Engineer: The target is a cadherin domain of human desmoglein-3, a desmosomal adhesion protein.

Its sequence is: EWVKFAKPCREGEDNSKRNPIAKITSDYQATQKITYRISGVGIDQPPFGIFVVDKNTGDINITAIVDREETPSFLITCRALNAQGLDVEKPLILTVKILDINDNPPVFS

The starting minibinder is: EIIEALAEMSDEQIEQMEEFAKDALEDGDEFEITVQTDDGEQEQEIESEEAYEELIRKIKAARRRRS

Which site does it cover?

Analyst: The target's N-terminal strand, Trp2 to Lys7, and the neighbouring stretch from Ile21 to Thr25. The binder's first strand pairs with the N-terminal strand, while its second helix lies against both segments. All structures and binding effects here are computed predictions, not experimental findings.

Engineer: Does the mutant with Phe20→Trp, Glu32→Asp and Glu47→Ser hold the target more tightly?

Analyst: Seemingly not; its predicted grip stays similar. On the second helix, tryptophan keeps phenylalanine's contacts with target Phe5 to Lys7 and Ile21 to Lys23, adding Pro20. Binder residue 32 still bonds to target Ala6 through its backbone, and loop residue 47 makes no lasting contact.

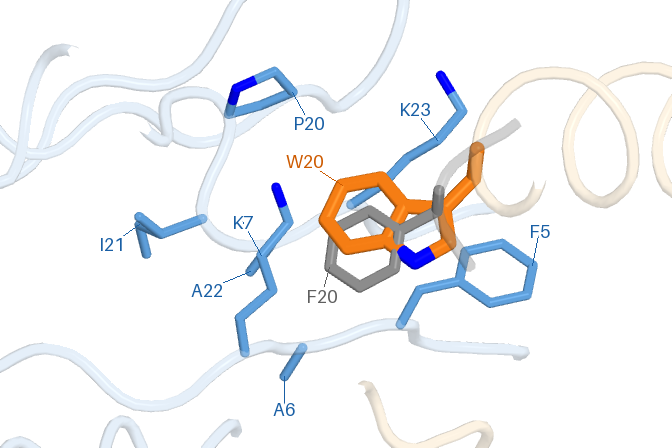
Phe20→Trp beside target Phe5, Lys7 and Pro20 to Lys23, with the old side chain gray, the new one orange and target residues blue. Dashes in these pictures mark polar contacts in a single prediction; the description keeps to bonds found in a majority of the models.

Engineer: In what direction, if any, would Met17→Gln, Glu30→Asn and Ile33→Tyr move binding?

Analyst: Sharply downward, in the prediction. Binder Met17 and Ile33 originally rest against target Phe5, while loop residue 30 only grazes the target. The mutant cannot be placed reliably. Added polarity and bulk may spoil the hydrophobic fit around Phe5, but no substitution is isolated.

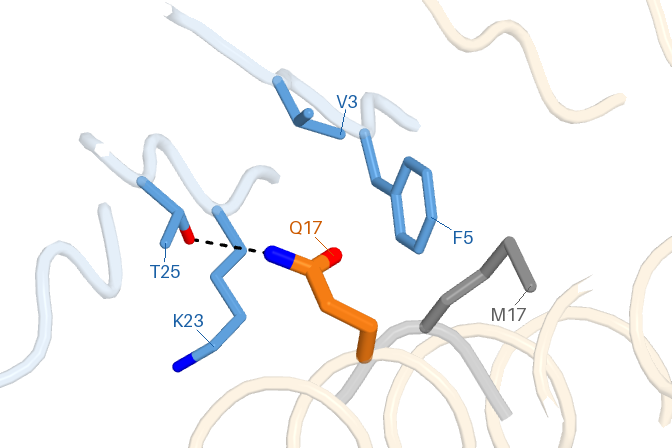
Met17→Gln with target Val3, Phe5, Lys23 and Thr25.

Engineer: Would Glu8→Lys, Thr34→Phe and Glu45→Trp be a gain or a loss?

Analyst: Neither is predicted. Binder Lys8 turns a glancing contact with target Glu1 into a salt bridge. Phe34 keeps the strand's backbone bond to target Lys4 and reaches Leu92, while binder Trp45 brushes target Pro8. These additions apparently count for little.

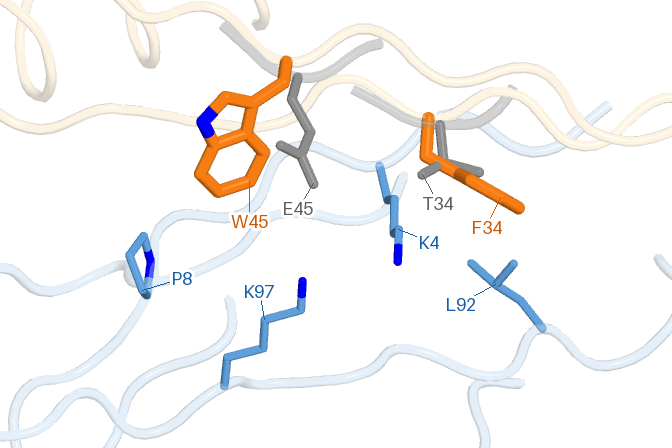
Thr34→Phe and Glu45→Trp with target Lys4, Pro8 and Leu92.

Engineer: Any binding benefit from Glu8→Tyr, Phe20→Gln and Ala24→His?

Analyst: None. They are a large predicted liability, leaving no dependable bound structure. Binder Glu8 and Ala24 hardly meet the target to begin with, so losing the broad aromatic packing of Phe20 is the likeliest cause, though the others may contribute.

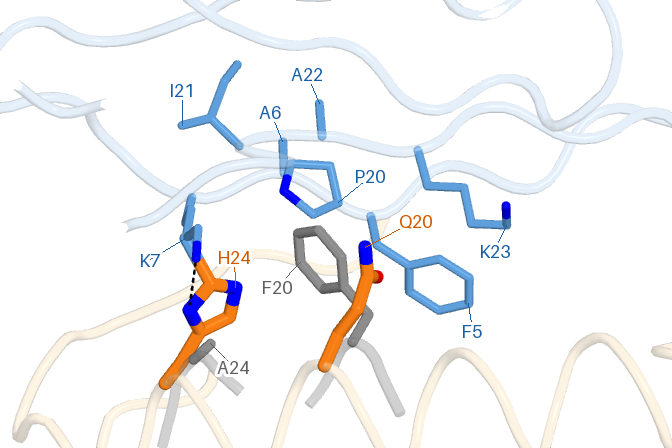
Phe20→Gln and Ala24→His with target Phe5 to Lys7 and Pro20 to Lys23.

Engineer: Does the Met17→Ser and Phe20→Met mutant hold on more tightly?

Analyst: Seemingly not; its predicted grip probably loosens. Binder Ser17 still meets target Phe5, but Met20 gives up target Ala6, Lys7 and Ile21 while picking up Pro20. A flexible chain may replace a flat ring poorly, and serine offers less hydrophobic surface than methionine.

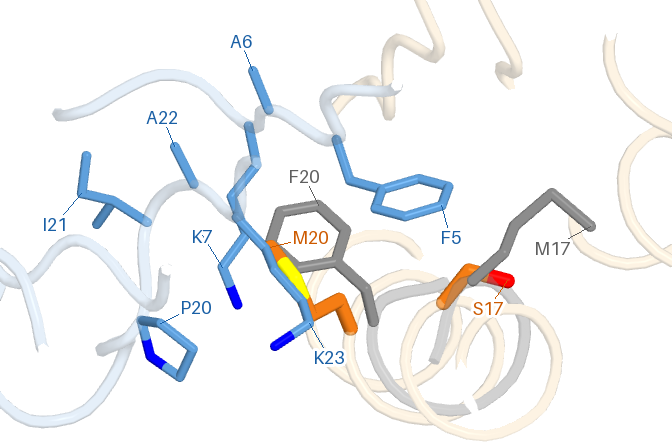
Phe20→Met and Met17→Ser with target Phe5, Lys7, Ile21 and Lys23.

Engineer: Which way, if any, would Gln16→Tyr and Thr34→Tyr move binding?

Analyst: It is expected to stay put. Binder Tyr16 lies against target Lys23 just as glutamine does. Tyr34 retains the pairing with target Lys4 and adds Leu94, so another aromatic at this strand position appears merely tolerated.

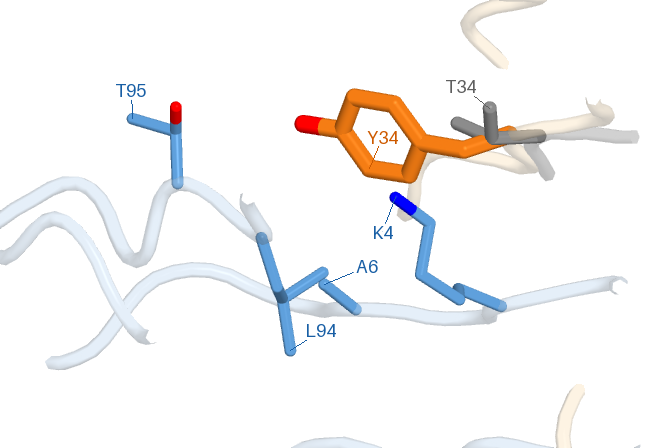
Thr34→Tyr with target Lys4, Ala6 and Leu94.

Engineer: Would Asp29→Trp, Phe31→Val and Glu45→Ala be a gain or a loss?

Analyst: A predicted loss. Asp29, in a binder loop, forms salt bridges with target Arg10 and Arg18. Tryptophan contacts target Pro8, Arg18 and Pro105 but cannot pair charges. The smaller Val31 also loses phenylalanine's contact with target Lys7. Either could explain the decline, since binder residue 45 stays unengaged.

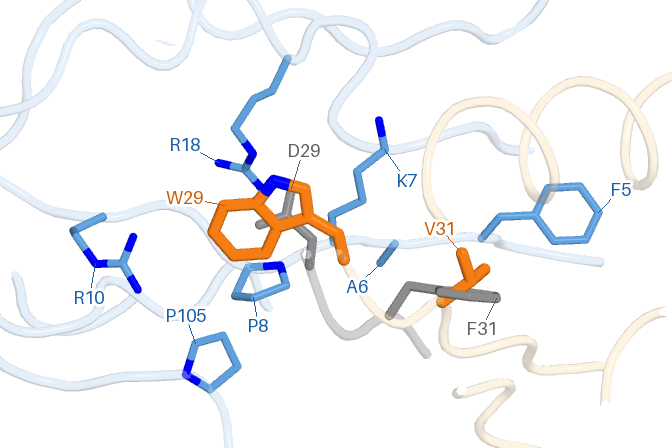
Asp29→Trp and Phe31→Val with target Lys7, Pro8, Arg10 and Arg18.

Engineer: Any benefit from Met9→Ala, Gln36→Val and Ala61→Glu?

Analyst: Yes, a predicted benefit, and this mutant replaces the starting sequence as the working design. Binder Val36 keeps the backbone bond and packing with target Trp2, and its branched side chain may steady the strand. Loop residue 9 loses target Val3, and residue 61 remains outside the interface. Elsewhere, binder Gln13 and Gln16 gain hydrogen bonds to target Glu1 and Thr25 respectively, and binder Asp23 gains a salt bridge to target Lys7. The helix may settle better, but no single substitution can take the credit.

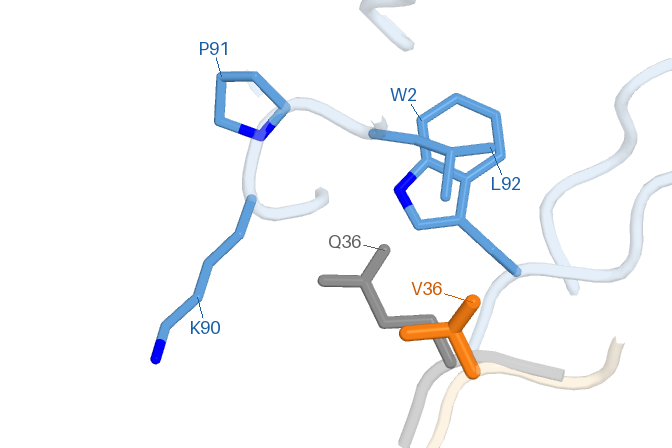
Gln36→Val with target Trp2 and Lys90 to Leu92.

Engineer: Does adding Gln16→Ala and Asp27→Arg tighten the hold?

Analyst: Seemingly yes, by a slight predicted margin, and both join the working design. On the second helix, Ala16 still touches target Lys23 but loses the hydrogen bond to Thr25. Binder Arg27 bonds to the backbone of target Lys17, a residue the aspartate only skims. That reach may help, although it brings positive charge near target Lys7.

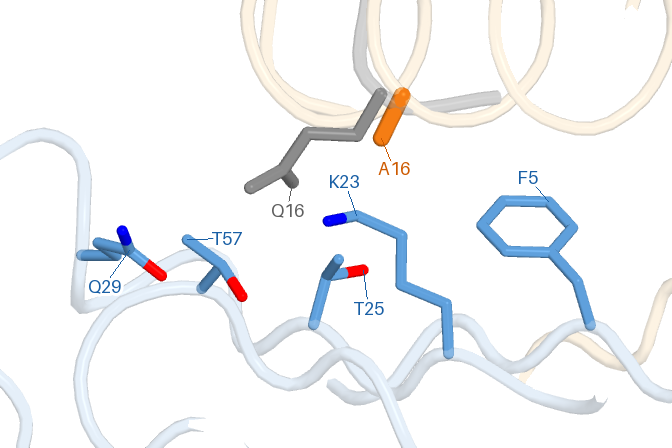
Gln16→Ala with target Phe5, Lys23 and Thr25.

Engineer: In what direction, if any, would binder substitutions Glu1→Ser, Thr37→Asn and Glu49→Leu move binding?

Analyst: Slightly upward, as modelled, so the working design takes all three. Loop residue 37 contacts target Glu1 before and after, and the other two have no stable target partner either way. The contacts don't explain this gain.

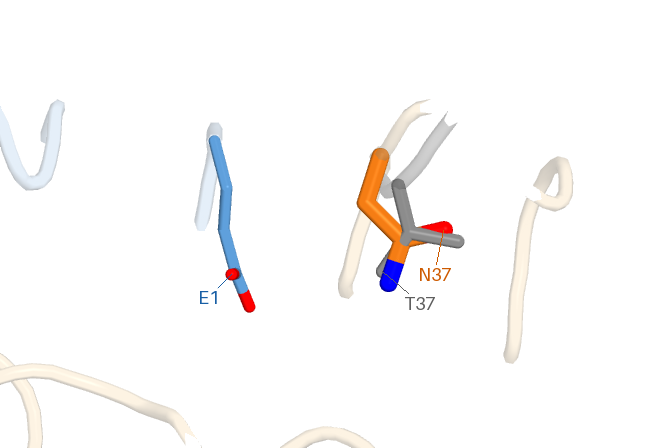
Thr37→Asn beside target Glu1.

Engineer: Would Glu8→Asn, Glu45→His and Ala62→Gln be a gain or a loss?

Analyst: Neither one, by prediction. Asn8 removes a negative charge on the binder's first helix near target Glu1, while residues 45 and 62 stay clear of the target. Any relief may be offset, because binder Leu6 leaves target Val3 and binder Asp29 loses a salt bridge to target Lys7.

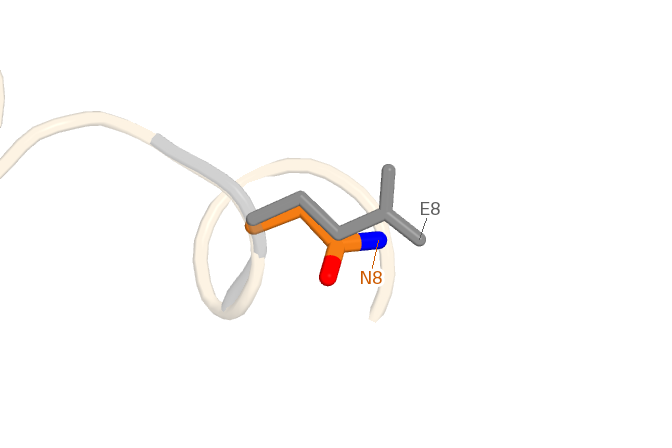
Glu8→Asn, with no target residue near enough to draw.

Engineer: Any benefit from Glu8→Asn and Glu45→His with Gln44→Ala instead?

Analyst: No predicted benefit, no harm. The same repulsion disappears, along with the same contacts to target Val3 and Lys7. Residues 44 and 45, on the binder's second strand, engage nothing on the target consistently.

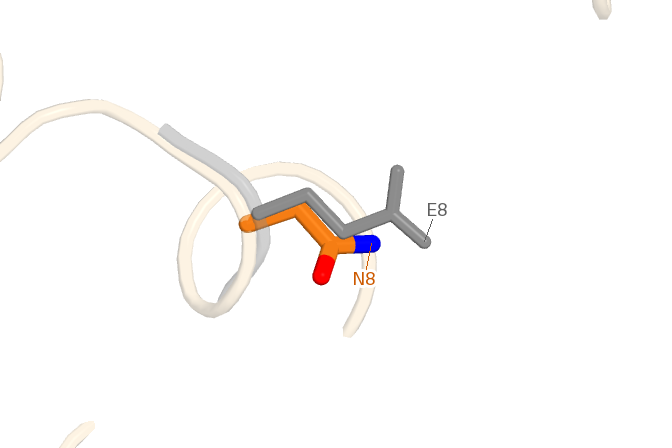
Glu8→Asn, with the target too distant to be shown.

Engineer: Does the mutant with Glu12→Val, Arg27→Gln and Gln42→Phe hold on more tightly?

Analyst: Seemingly not; its computed grip stays similar. Binder Val12 sits against target Gln29 and Ala30, which glutamate scarcely reaches, but Gln27 gives up the bond to target Lys17. These effects may cancel, with binder residue 42 uninvolved.

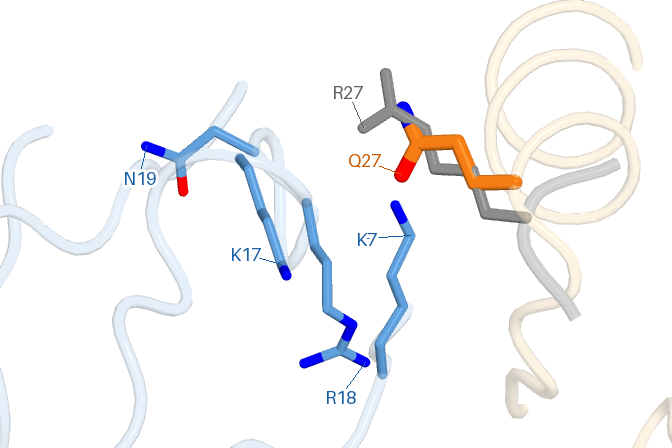
Arg27→Gln with target Lys7 and Lys17 to Asn19.

Engineer: Which way, if any, would Glu12→Val and Arg27→Gln move binding alongside Glu45→His?

Analyst: Predicted binding stays put, and so does the working design. Packing at target Gln29 and Ala30 again comes with loss of the Lys17 bond, and binder His45 finds no lasting partner.

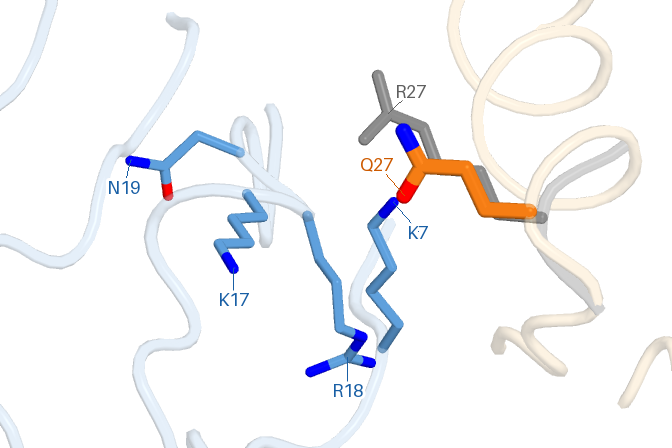
Arg27→Gln near target Lys7, Lys17, Arg18 and Asn19.

Engineer: Which design comes out best overall?

Analyst: The one carrying Glu1→Ser, Met9→Ala, Gln16→Ala, Asp27→Arg, Gln36→Val, Thr37→Asn, Glu49→Leu and Ala61→Glu. It is predicted to bind far better than the start, with a confidently modelled interface.

Its sequence is: SIIEALAEASDEQIEAMEEFAKDALERGDEFEITVVNDDGEQEQEIESLEAYEELIRKIKEARRRRS

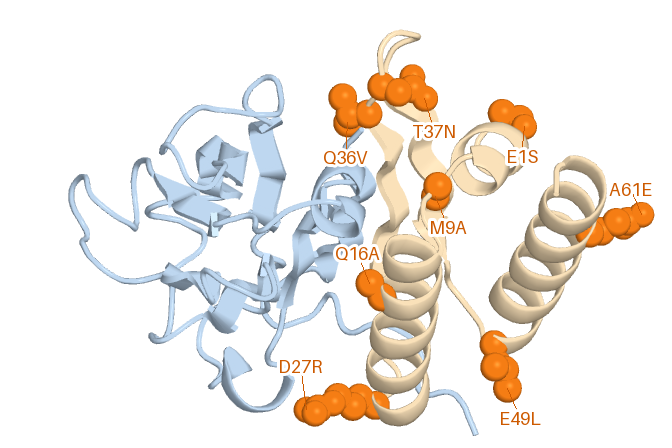
The final complex, with the target pale blue, the binder pale orange and side chains that differ from the start as orange spheres.

Engineer: What does this target want from a binder?

Analyst: The predictions favor a strand whose backbone at binder positions 32, 34 and 36 pairs with target Ala6, Lys4 and Trp2. Side chains can vary at 32 and 34, and valine suits 36. They also favor hydrophobic Met17 and Ile33 around target Phe5, with an aromatic ring at binder position 20 spanning both target segments.

Around that core, the best model has binder Gln13 hydrogen bonding to target Glu1 and Thr25, and acidic binder residues 23 and 29 facing target Lys7, with 29 also meeting Arg18. Alanine at binder positions 9 and 16 and arginine at 27 belong to favorable combinations.

The predictions argue against combinations that make the core polar, remove its aromatic ring, or strip away binder Asp29 and Phe31 together. Extra contacts at the rim bring no dependable predicted gain.